Residue replacements in a nanobody directed at a RelE/ParE family toxin

The target is a type II toxin-antitoxin system RelE/ParE family toxin from Inquilinus.

Target sequence: MPPAQQNLAEIVGYIATDNSVAVAYEVHGEITGQVDHLRDNPYLGRLGRIRGTRELVINRTPYIAAYRIVGDVVQVIRVQHGAQRWPRRF

Starting nanobody, numbered sequentially along the chain: QVQLQESGGGLVQPGGSLRLSCAASGSVRSIRDGGWYRQAPGKQRELVAAIFMGGLTLYADSVKGRFTISRDNAKNTVYLQMNSLKPEDTAVYYCTAGLTSSTRLYWGQGTQVTVSS

In silico complex, binder last:
């Protein structure tokens, strides 16, 4: 998923500049590791703010992953800081 | 079971170069991200470099411009090219990797790099 991958790269780059490269690496690992769990447990996230989506709160970080389930495939749409304003549609 | 095997450490003179390799073996589909930490005696472990699936790389300020992290996805291997080595680079270097099928961060056993006259 290019948009979510680009979004994640932006977050990592921001943290590396604003905090440290070590924190950026750790946060990346938390996000990607927890999102990987959705493959086997697609309903782990709560119902999302946007219709047809779900949200996974990424523990130990301030981030939330928005995703949808299409058949037996989980599509991660966006990773975003929980305090940021969400778009009305994806 | 997954194991990380480091190689390429050793003794080198100041200004010299070494290339560290970290091969992942076992039940490995692909490396999602890779990193190198180092720890010198009496100091805290620090991240030296990281590489992610999209090709993004990160470096500690102390090594930027001298070290290059890279990966070979076909071999499930991460590399650290270390140029212009200084005595301050002396440490045990640990490879880390996140794999696409796991939330676990895997660690190698470490390889000694010594930069001394």
């Amino acid at each position: 998923m290019p948009p979510a991958q680009q979004n994640l790269a932006e977050i990592v780059g921001y943290i590396a500049t604003d905090n440290s490269v070590a924190v950026a690496y750790e946060v990346h690992g938390e996000i990607t590791g927890q999102v990987d769990h959705l493959r086997d447990n697609p309903y782990l996230g709560r119902l999302g703010r946007i219709r047809g989506t779900r949200e996974l709160v990424i523990n130990r970080t301030p981030y939330i992953a928005a995703y949808r389930i299409v058949g037996d495939v989980v599509q991660v749409i966006r990773v975003q800081h929980g305090a940021q304003r969400w778009p009305r549609r994806f | 079971q997954v194991q990380l095997q480091e190689s390429g450490g050793g003794l080198v003179q100041p200004g010299g170069s070494l290339r560290l390799s970290c091969a992942a073996s076992g039940s490995v589909r692909s490396i999602r991200d890779g990193g190198w930490y180092r720890q010198a005696p009496g100091k805290q472990r620090e991240l030296v470099a990281a590489i992610f699936m999209g090709g993004l790389t990160l470096y500690a300020d102390s090594v930027k411009g001298r070290f290059t992290i890279s990966r070979d996805n076909a071999k499930n291997t991460v590399y650290l090219q270390m140029n212009s080595l200084k005595p301050e680079d002396t440490a045990v270097y640990y490879c880390t990797a996140g794999l696409t099928s796991s939330t676990r961060l895997y660690w190698g056993q470490g390889t000694q790099v010594t930069v001394s006259s």

All structures and outcomes described here are computed, and none is measured.

The first step combines G55W in CDR2 with G98H, S101G and S102D in CDR3. Neither original glycine has a steady contact, while Ser101 and Ser102 graze target Arg39 and Asp36, respectively. The modelled interface improves, and the variant becomes the parent sequence. Trp55 rests on target Ala9, His98 meets target Tyr25 and Gly29, and Gly101 forms backbone hydrogen bonds with target Asp36 and His37. Elsewhere in the binder, Phe52 and Met53 gain contacts while Asp33 and Leu58 lose some. The added rings plausibly fill empty space, but no single replacement can be credited.

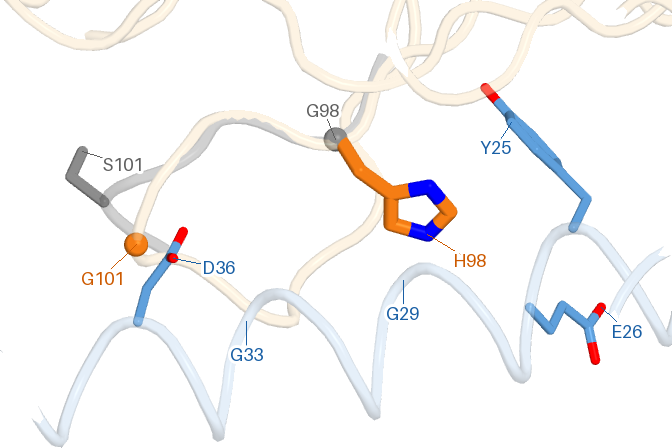
S101G and G98H near target Tyr25, Gly29 and Asp36, with the old binder laid onto the new pose (old side chains gray, new ones orange, target residues blue). Each close-up shows one of several predicted models, with close polar atoms joined by dashes; a bond that most other predictions lack is treated as absent in the text.

The second step, F52H, changes a CDR2 ring that lies against target Val12, Ala24, Tyr25 and His28. The variant ranks far lower and is discarded. No reliable pose emerges, perhaps because the polar histidine ring is poorly suited to this largely hydrophobic patch.

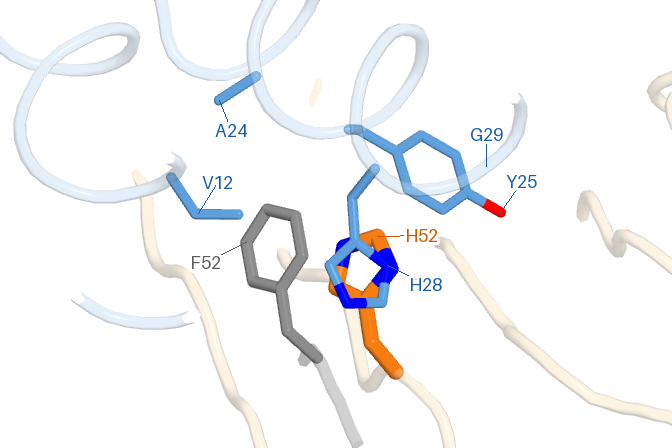
F52H beside target Val12, Ala24, Tyr25 and His28.

G35K places lysine in CDR1, where glycine makes a backbone hydrogen bond with target Tyr25. The modelled interface deteriorates sharply, so Gly35 stays. The binder cannot be placed with confidence, and a likely reason is that a long, charged side chain has no room beside the tyrosine.

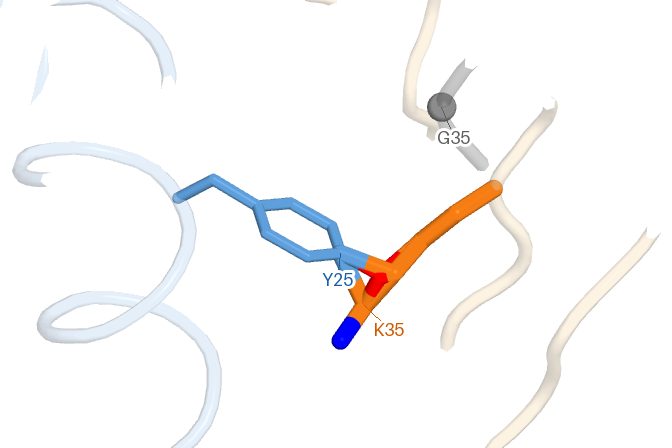
G35K next to target Tyr25.

In the fourth step, M53E replaces a CDR2 methionine that touches target Gln5, Leu8, Ala9 and His28. This design ranks lower and is set aside. Of those partners, Glu53 keeps only His28, although binder Leu58 regains target Val12. The cost may come from partly burying a negative charge near nonpolar Leu8 and Ala9 of the target.

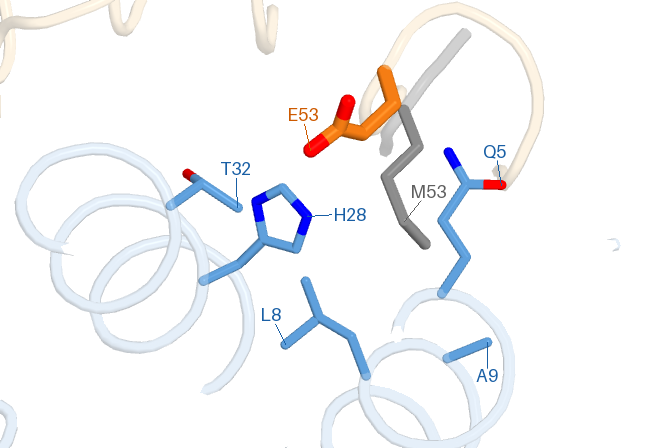
M53E with target Gln5, Leu8, Ala9 and His28.

H98S exchanges the CDR3 histidine lying on target Tyr25 and Gly29 for serine. The result ranks far below the parent sequence, which is retained. The prediction yields no dependable pose. Serine is probably too short to cover the surface that the ring occupies, where target Gly29, lacking a side chain, leaves the helix open to close approach.

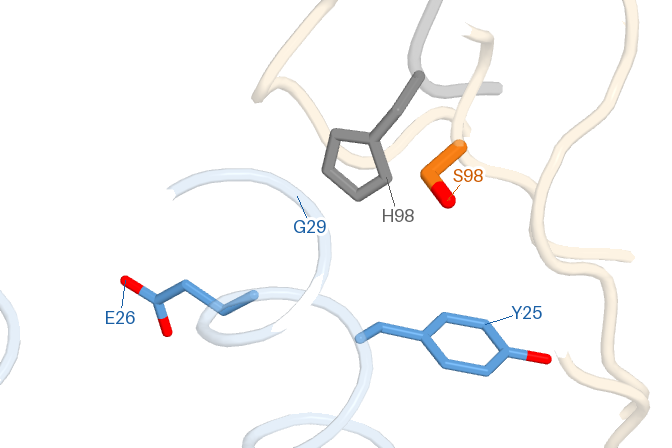
H98S opposite target Tyr25, Glu26 and Gly29.

The sixth step lengthens two acidic side chains through D33E and D102E. Asp33 in CDR1 contacts target Tyr25 and hydrogen-bonds to target His28, while Asp102 only brushes target Gly29 and Gly33. The ranking is essentially unchanged, and neither replacement is kept. Glu33 preserves the aspartate's contacts, packs against target His28 and adds a hydrogen bond to target Thr32, but binder Met53 loses His28. Glu102 stays peripheral. The gains and losses may roughly cancel.

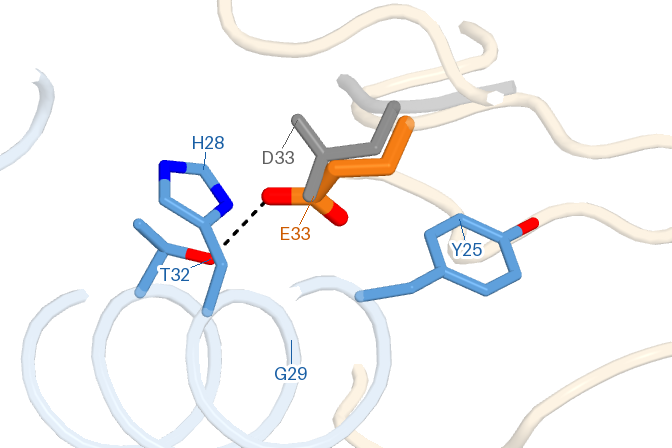
D33E among target Tyr25, His28 and Thr32.

With L58W, tryptophan takes the place of a CDR2 leucine that sits against target Val21. The modelled interface deteriorates, and leucine remains. Trp58 still reaches only Val21, while binder Asp33, Phe52 and Met53 lose their packing against target Tyr25, Ala24 and Ala9, respectively. The bulky ring appears to displace its neighbours without finding new surface.

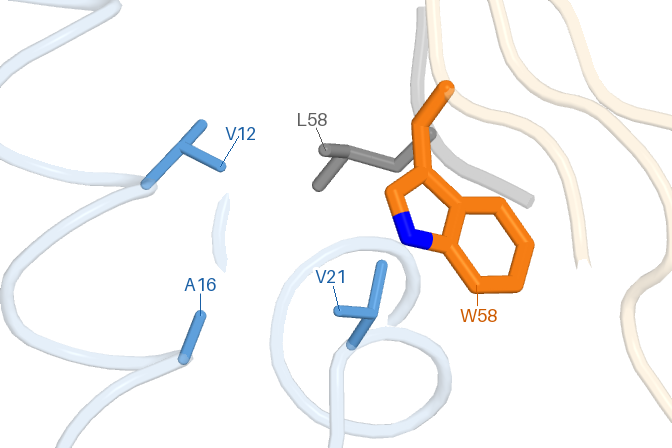
L58W near target Val12, Ala16 and Val21.

The eighth step pairs M53F with H98N. In the parent sequence, Met53 spans target Gln5, Leu8, Ala9 and His28, and His98 covers target Tyr25 and Gly29. The pair ranks far lower and is dropped, with no trustworthy pose to inspect. The earlier serine result casts suspicion on the loss of His98, although Phe53 may also contribute.

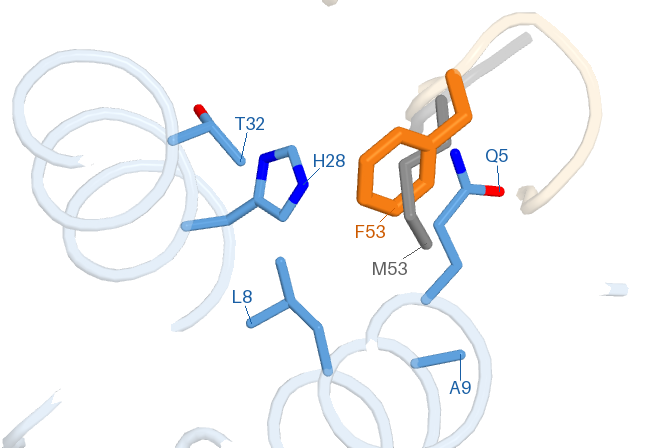
M53F beside target Gln5, Leu8, Ala9 and His28.

Next, W55V accompanies H98N, changing both the tryptophan on target Ala9 and the histidine on target Tyr25 and Gly29. A large deterioration follows, and the parent sequence stands. The pose is again uncertain. Every variant that gives up His98 has fared this way, which suggests that small polar side chains cannot substitute for its ring. The separate effect of Val55 is unknown.

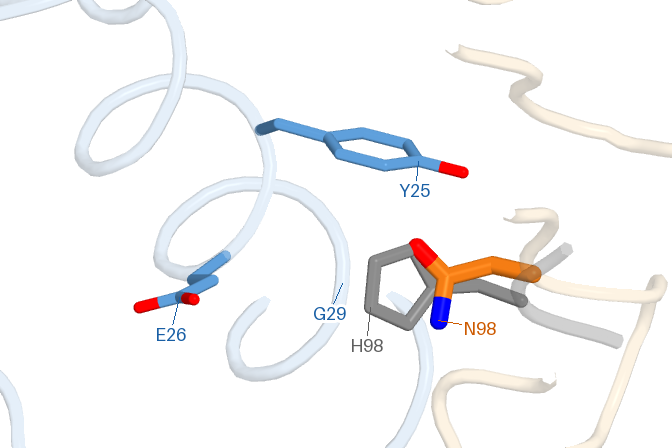
H98N facing target Tyr25, Glu26 and Gly29.

The tenth step, F52L, returns to the phenylalanine that contacts target Val12, Ala24, Tyr25 and His28. The variant ranks higher and becomes the parent sequence. Leu52 holds all of these partners except Ala24, and binder Leu58 recovers target Val12. Binder Asp33 and Met53 lose their packing against target Tyr25 and Ala9, respectively. Taken with the histidine result, this suggests that the site needs a nonpolar side chain rather than an aromatic one, and that leucine fits more easily.

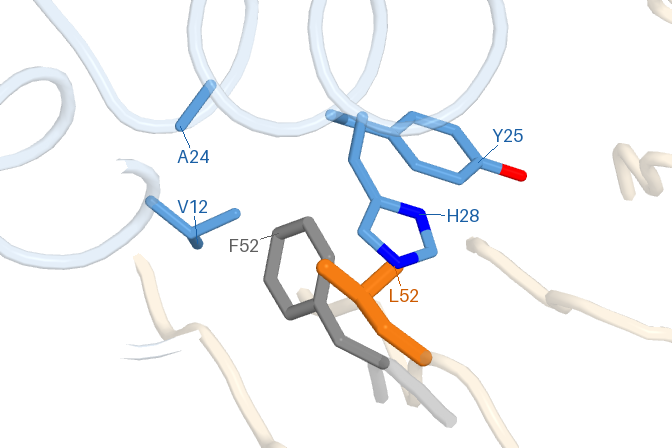
F52L with target Val12, Ala24, Tyr25 and His28.

R32N, G35F, L56K and Y59R enter together in the eleventh step. In CDR1, Arg32 packs against target Thr32, hydrogen-bonds to it and to the backbone of target Gly29, and forms a salt bridge with target Asp36. Gly35 has its backbone bond to target Tyr25. In CDR2, Leu56 lies on target Ala9 and Val12, and Tyr59 skims target Val21. The combination ranks far lower and is not kept. Without a credible pose the cause cannot be assigned, but crowding at position 35 would agree with G35K, and Lys56 would bring charge to a nonpolar patch.

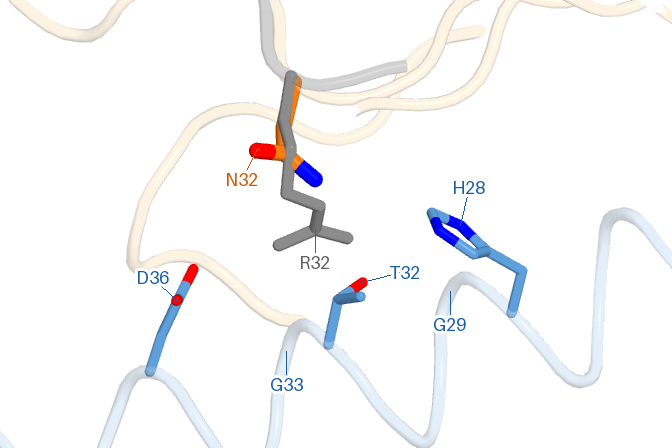
R32N near target Gly29, Thr32 and Asp36, with the variant laid onto the earlier design's pose.

T103R alters a CDR3 threonine in contact with target Gly33 and Gln34. The design ranks about level with the parent sequence, so Thr103 stays. Arg103 reaches target His37 instead. Meanwhile, backbone hydrogen bonds are lost between binder Arg32 and target Gly29 and between binder Gly101 and target Asp36, and binder His98 leaves target Tyr25. The position seems to tolerate a long side chain without profiting from it.

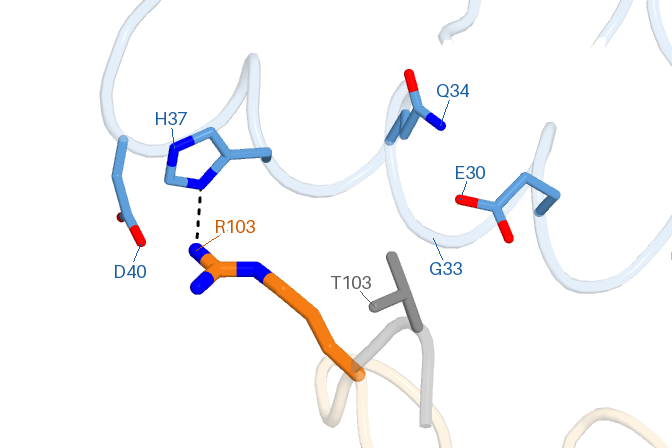
T103R alongside target Gly33, Gln34 and His37.

The thirteenth step makes M53S and R104K. Met53 at this stage touches target Leu8 and His28, and Arg104 in CDR3 has no steady partner. The modelled interface improves, and both replacements are carried forward. Ser53 hydrogen-bonds to target His28, whereas Lys104 also lacks a steady contact. Binder Asp33 regains target Tyr25 and binder Leu58 gains target Ala24, though the Arg32 salt bridge to the target disappears. A small, neutral partner for His28 is the likelier source of the gain, but the two replacements are not tested separately.

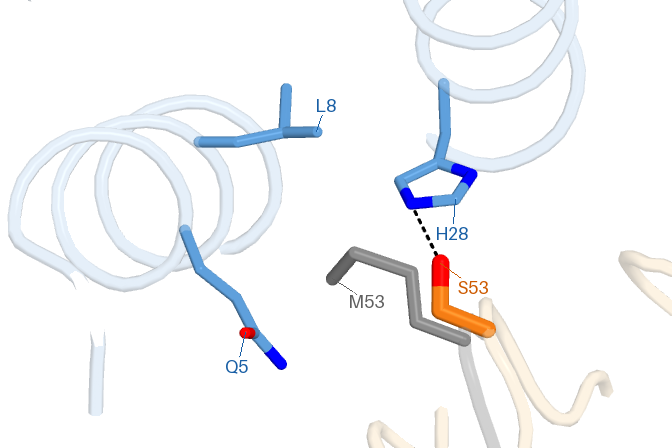
M53S near target Gln5, Leu8 and His28.

The fourteenth step combines D33L, Y59W, T103I and L105I. Asp33 contacts target Tyr25 and hydrogen-bonds to target His28, and Tyr59 grazes target Val21. In CDR3, Thr103 now lies on target Glu30 and Gly33, and Leu105 on target Tyr25. The modelled interface deteriorates greatly, and the set is rejected. Leu33 touches His28 without a hydrogen bond, Trp59 stays marginal, Ile103 keeps only Gly33, and Ile105 has no steady contact. Binder Leu58 gains Tyr25, but binder Thr96 loses its backbone bond to that residue and Trp55 leaves target Ala9. Disruption around Tyr25 and His28 probably matters most, although no one replacement can be blamed.

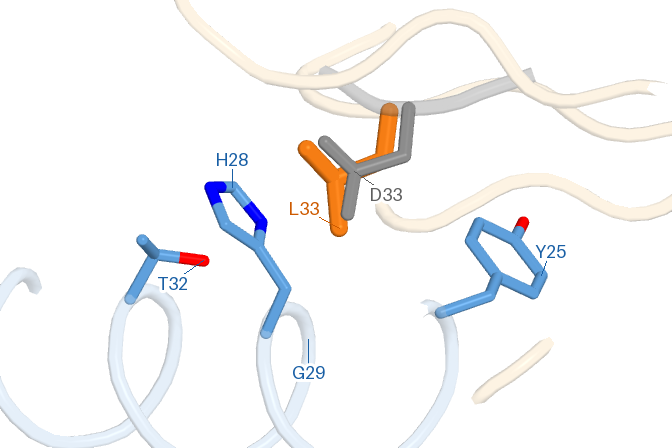
D33L beside target Tyr25, His28 and Thr32.

A50E introduces glutamate in CDR2, where alanine abuts target Tyr25. The variant ranks lower, and Ala50 is retained. Glu50 packs against target Val21 and Tyr25 and hydrogen-bonds to the tyrosine's backbone, and binder Arg32 recovers its salt bridge. However, binder Leu56 and Leu58 both lose target Val12, and Leu58 also loses Val21. The new polar contacts apparently fail to repay the lost hydrophobic packing and the likely cost of burying a charge.

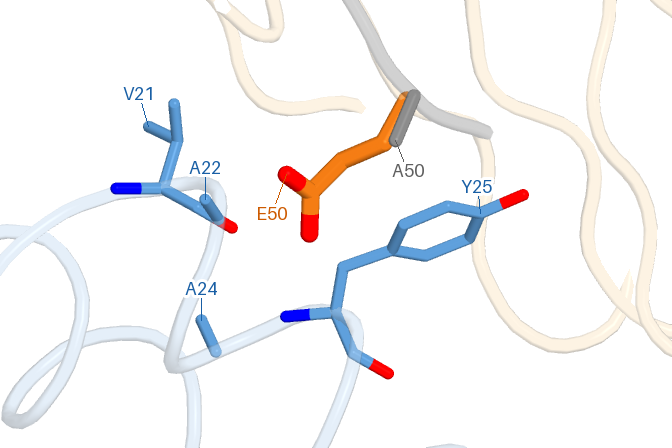
A50E with target Val21, Ala22, Ala24 and Tyr25.

The sixteenth step tests R32N alone. Arg32 packs against target Thr32 and hydrogen-bonds to it and to the backbone of target Gly29. This design ranks higher and is adopted. Asn32 keeps only a hydrogen bond to Thr32, so the contacts do not explain the gain. The result suggests that the other replacements were responsible for the decline in the eleventh step.

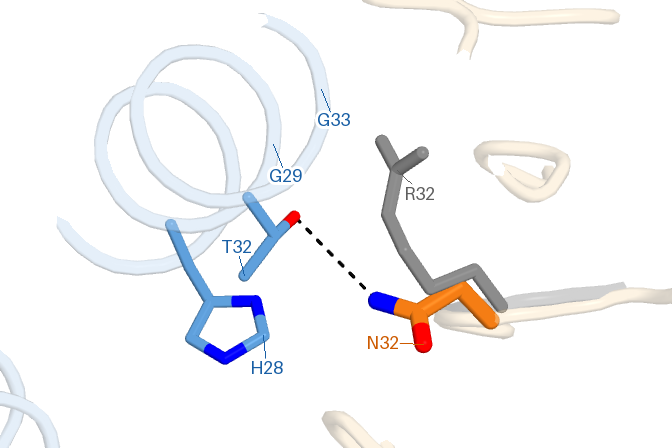
R32N opposite target His28, Gly29, Thr32 and Gly33.

The best design carries R32N, F52L, M53S, G55W, G98H, S101G, S102D and R104K. It ranks far higher than the starting nanobody, and its interface is predicted with confidence.

Final sequence: QVQLQESGGGLVQPGGSLRLSCAASGSVRSINDGGWYRQAPGKQRELVAAILSGWLTLYADSVKGRFTISRDNAKNTVYLQMNSLKPEDTAVYYCTAHLTGDTKLYWGQGTQVTVSS

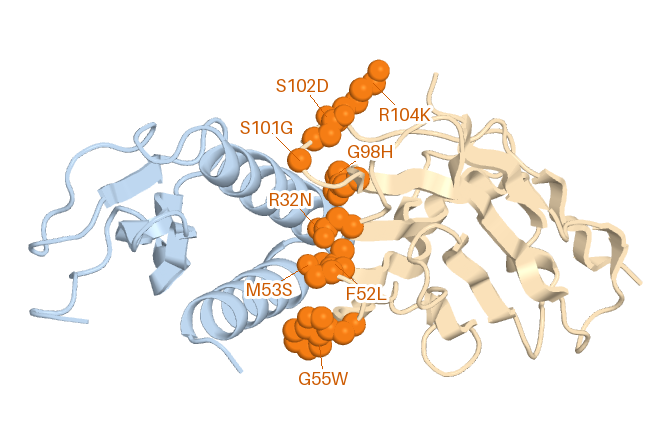
The whole final complex, with the target pale blue, the binder pale orange and the side chains that differ from the start as orange spheres.

The predictions favor a binder that closely surrounds target Tyr25, using Gly35, framework Tyr37 and Leu47, a small Ala50, hydrogen-bonding Thr96, the ring of His98, and Leu105. For the nonpolar patch of target Ala9, Val12, Val21 and Ala24, they favor leucines at binder positions 52, 56 and 58, with Trp55 alongside. Target His28 and Thr32 are best met by compact hydrogen-bonding side chains, here Asp33, Ser53 and Asn32, while the backbone of binder Gly101 engages target Asp36 and His37. A salt bridge to Asp36 appears dispensable.

On the binder, the predictions disfavor bulk at position 35, tryptophan at 58, a polar ring at 52, negative charge at 50 or 53, and a small polar substitute for His98. Added hydrogen bonds bring no expected gain in affinity here when they come at the expense of neighbouring packing.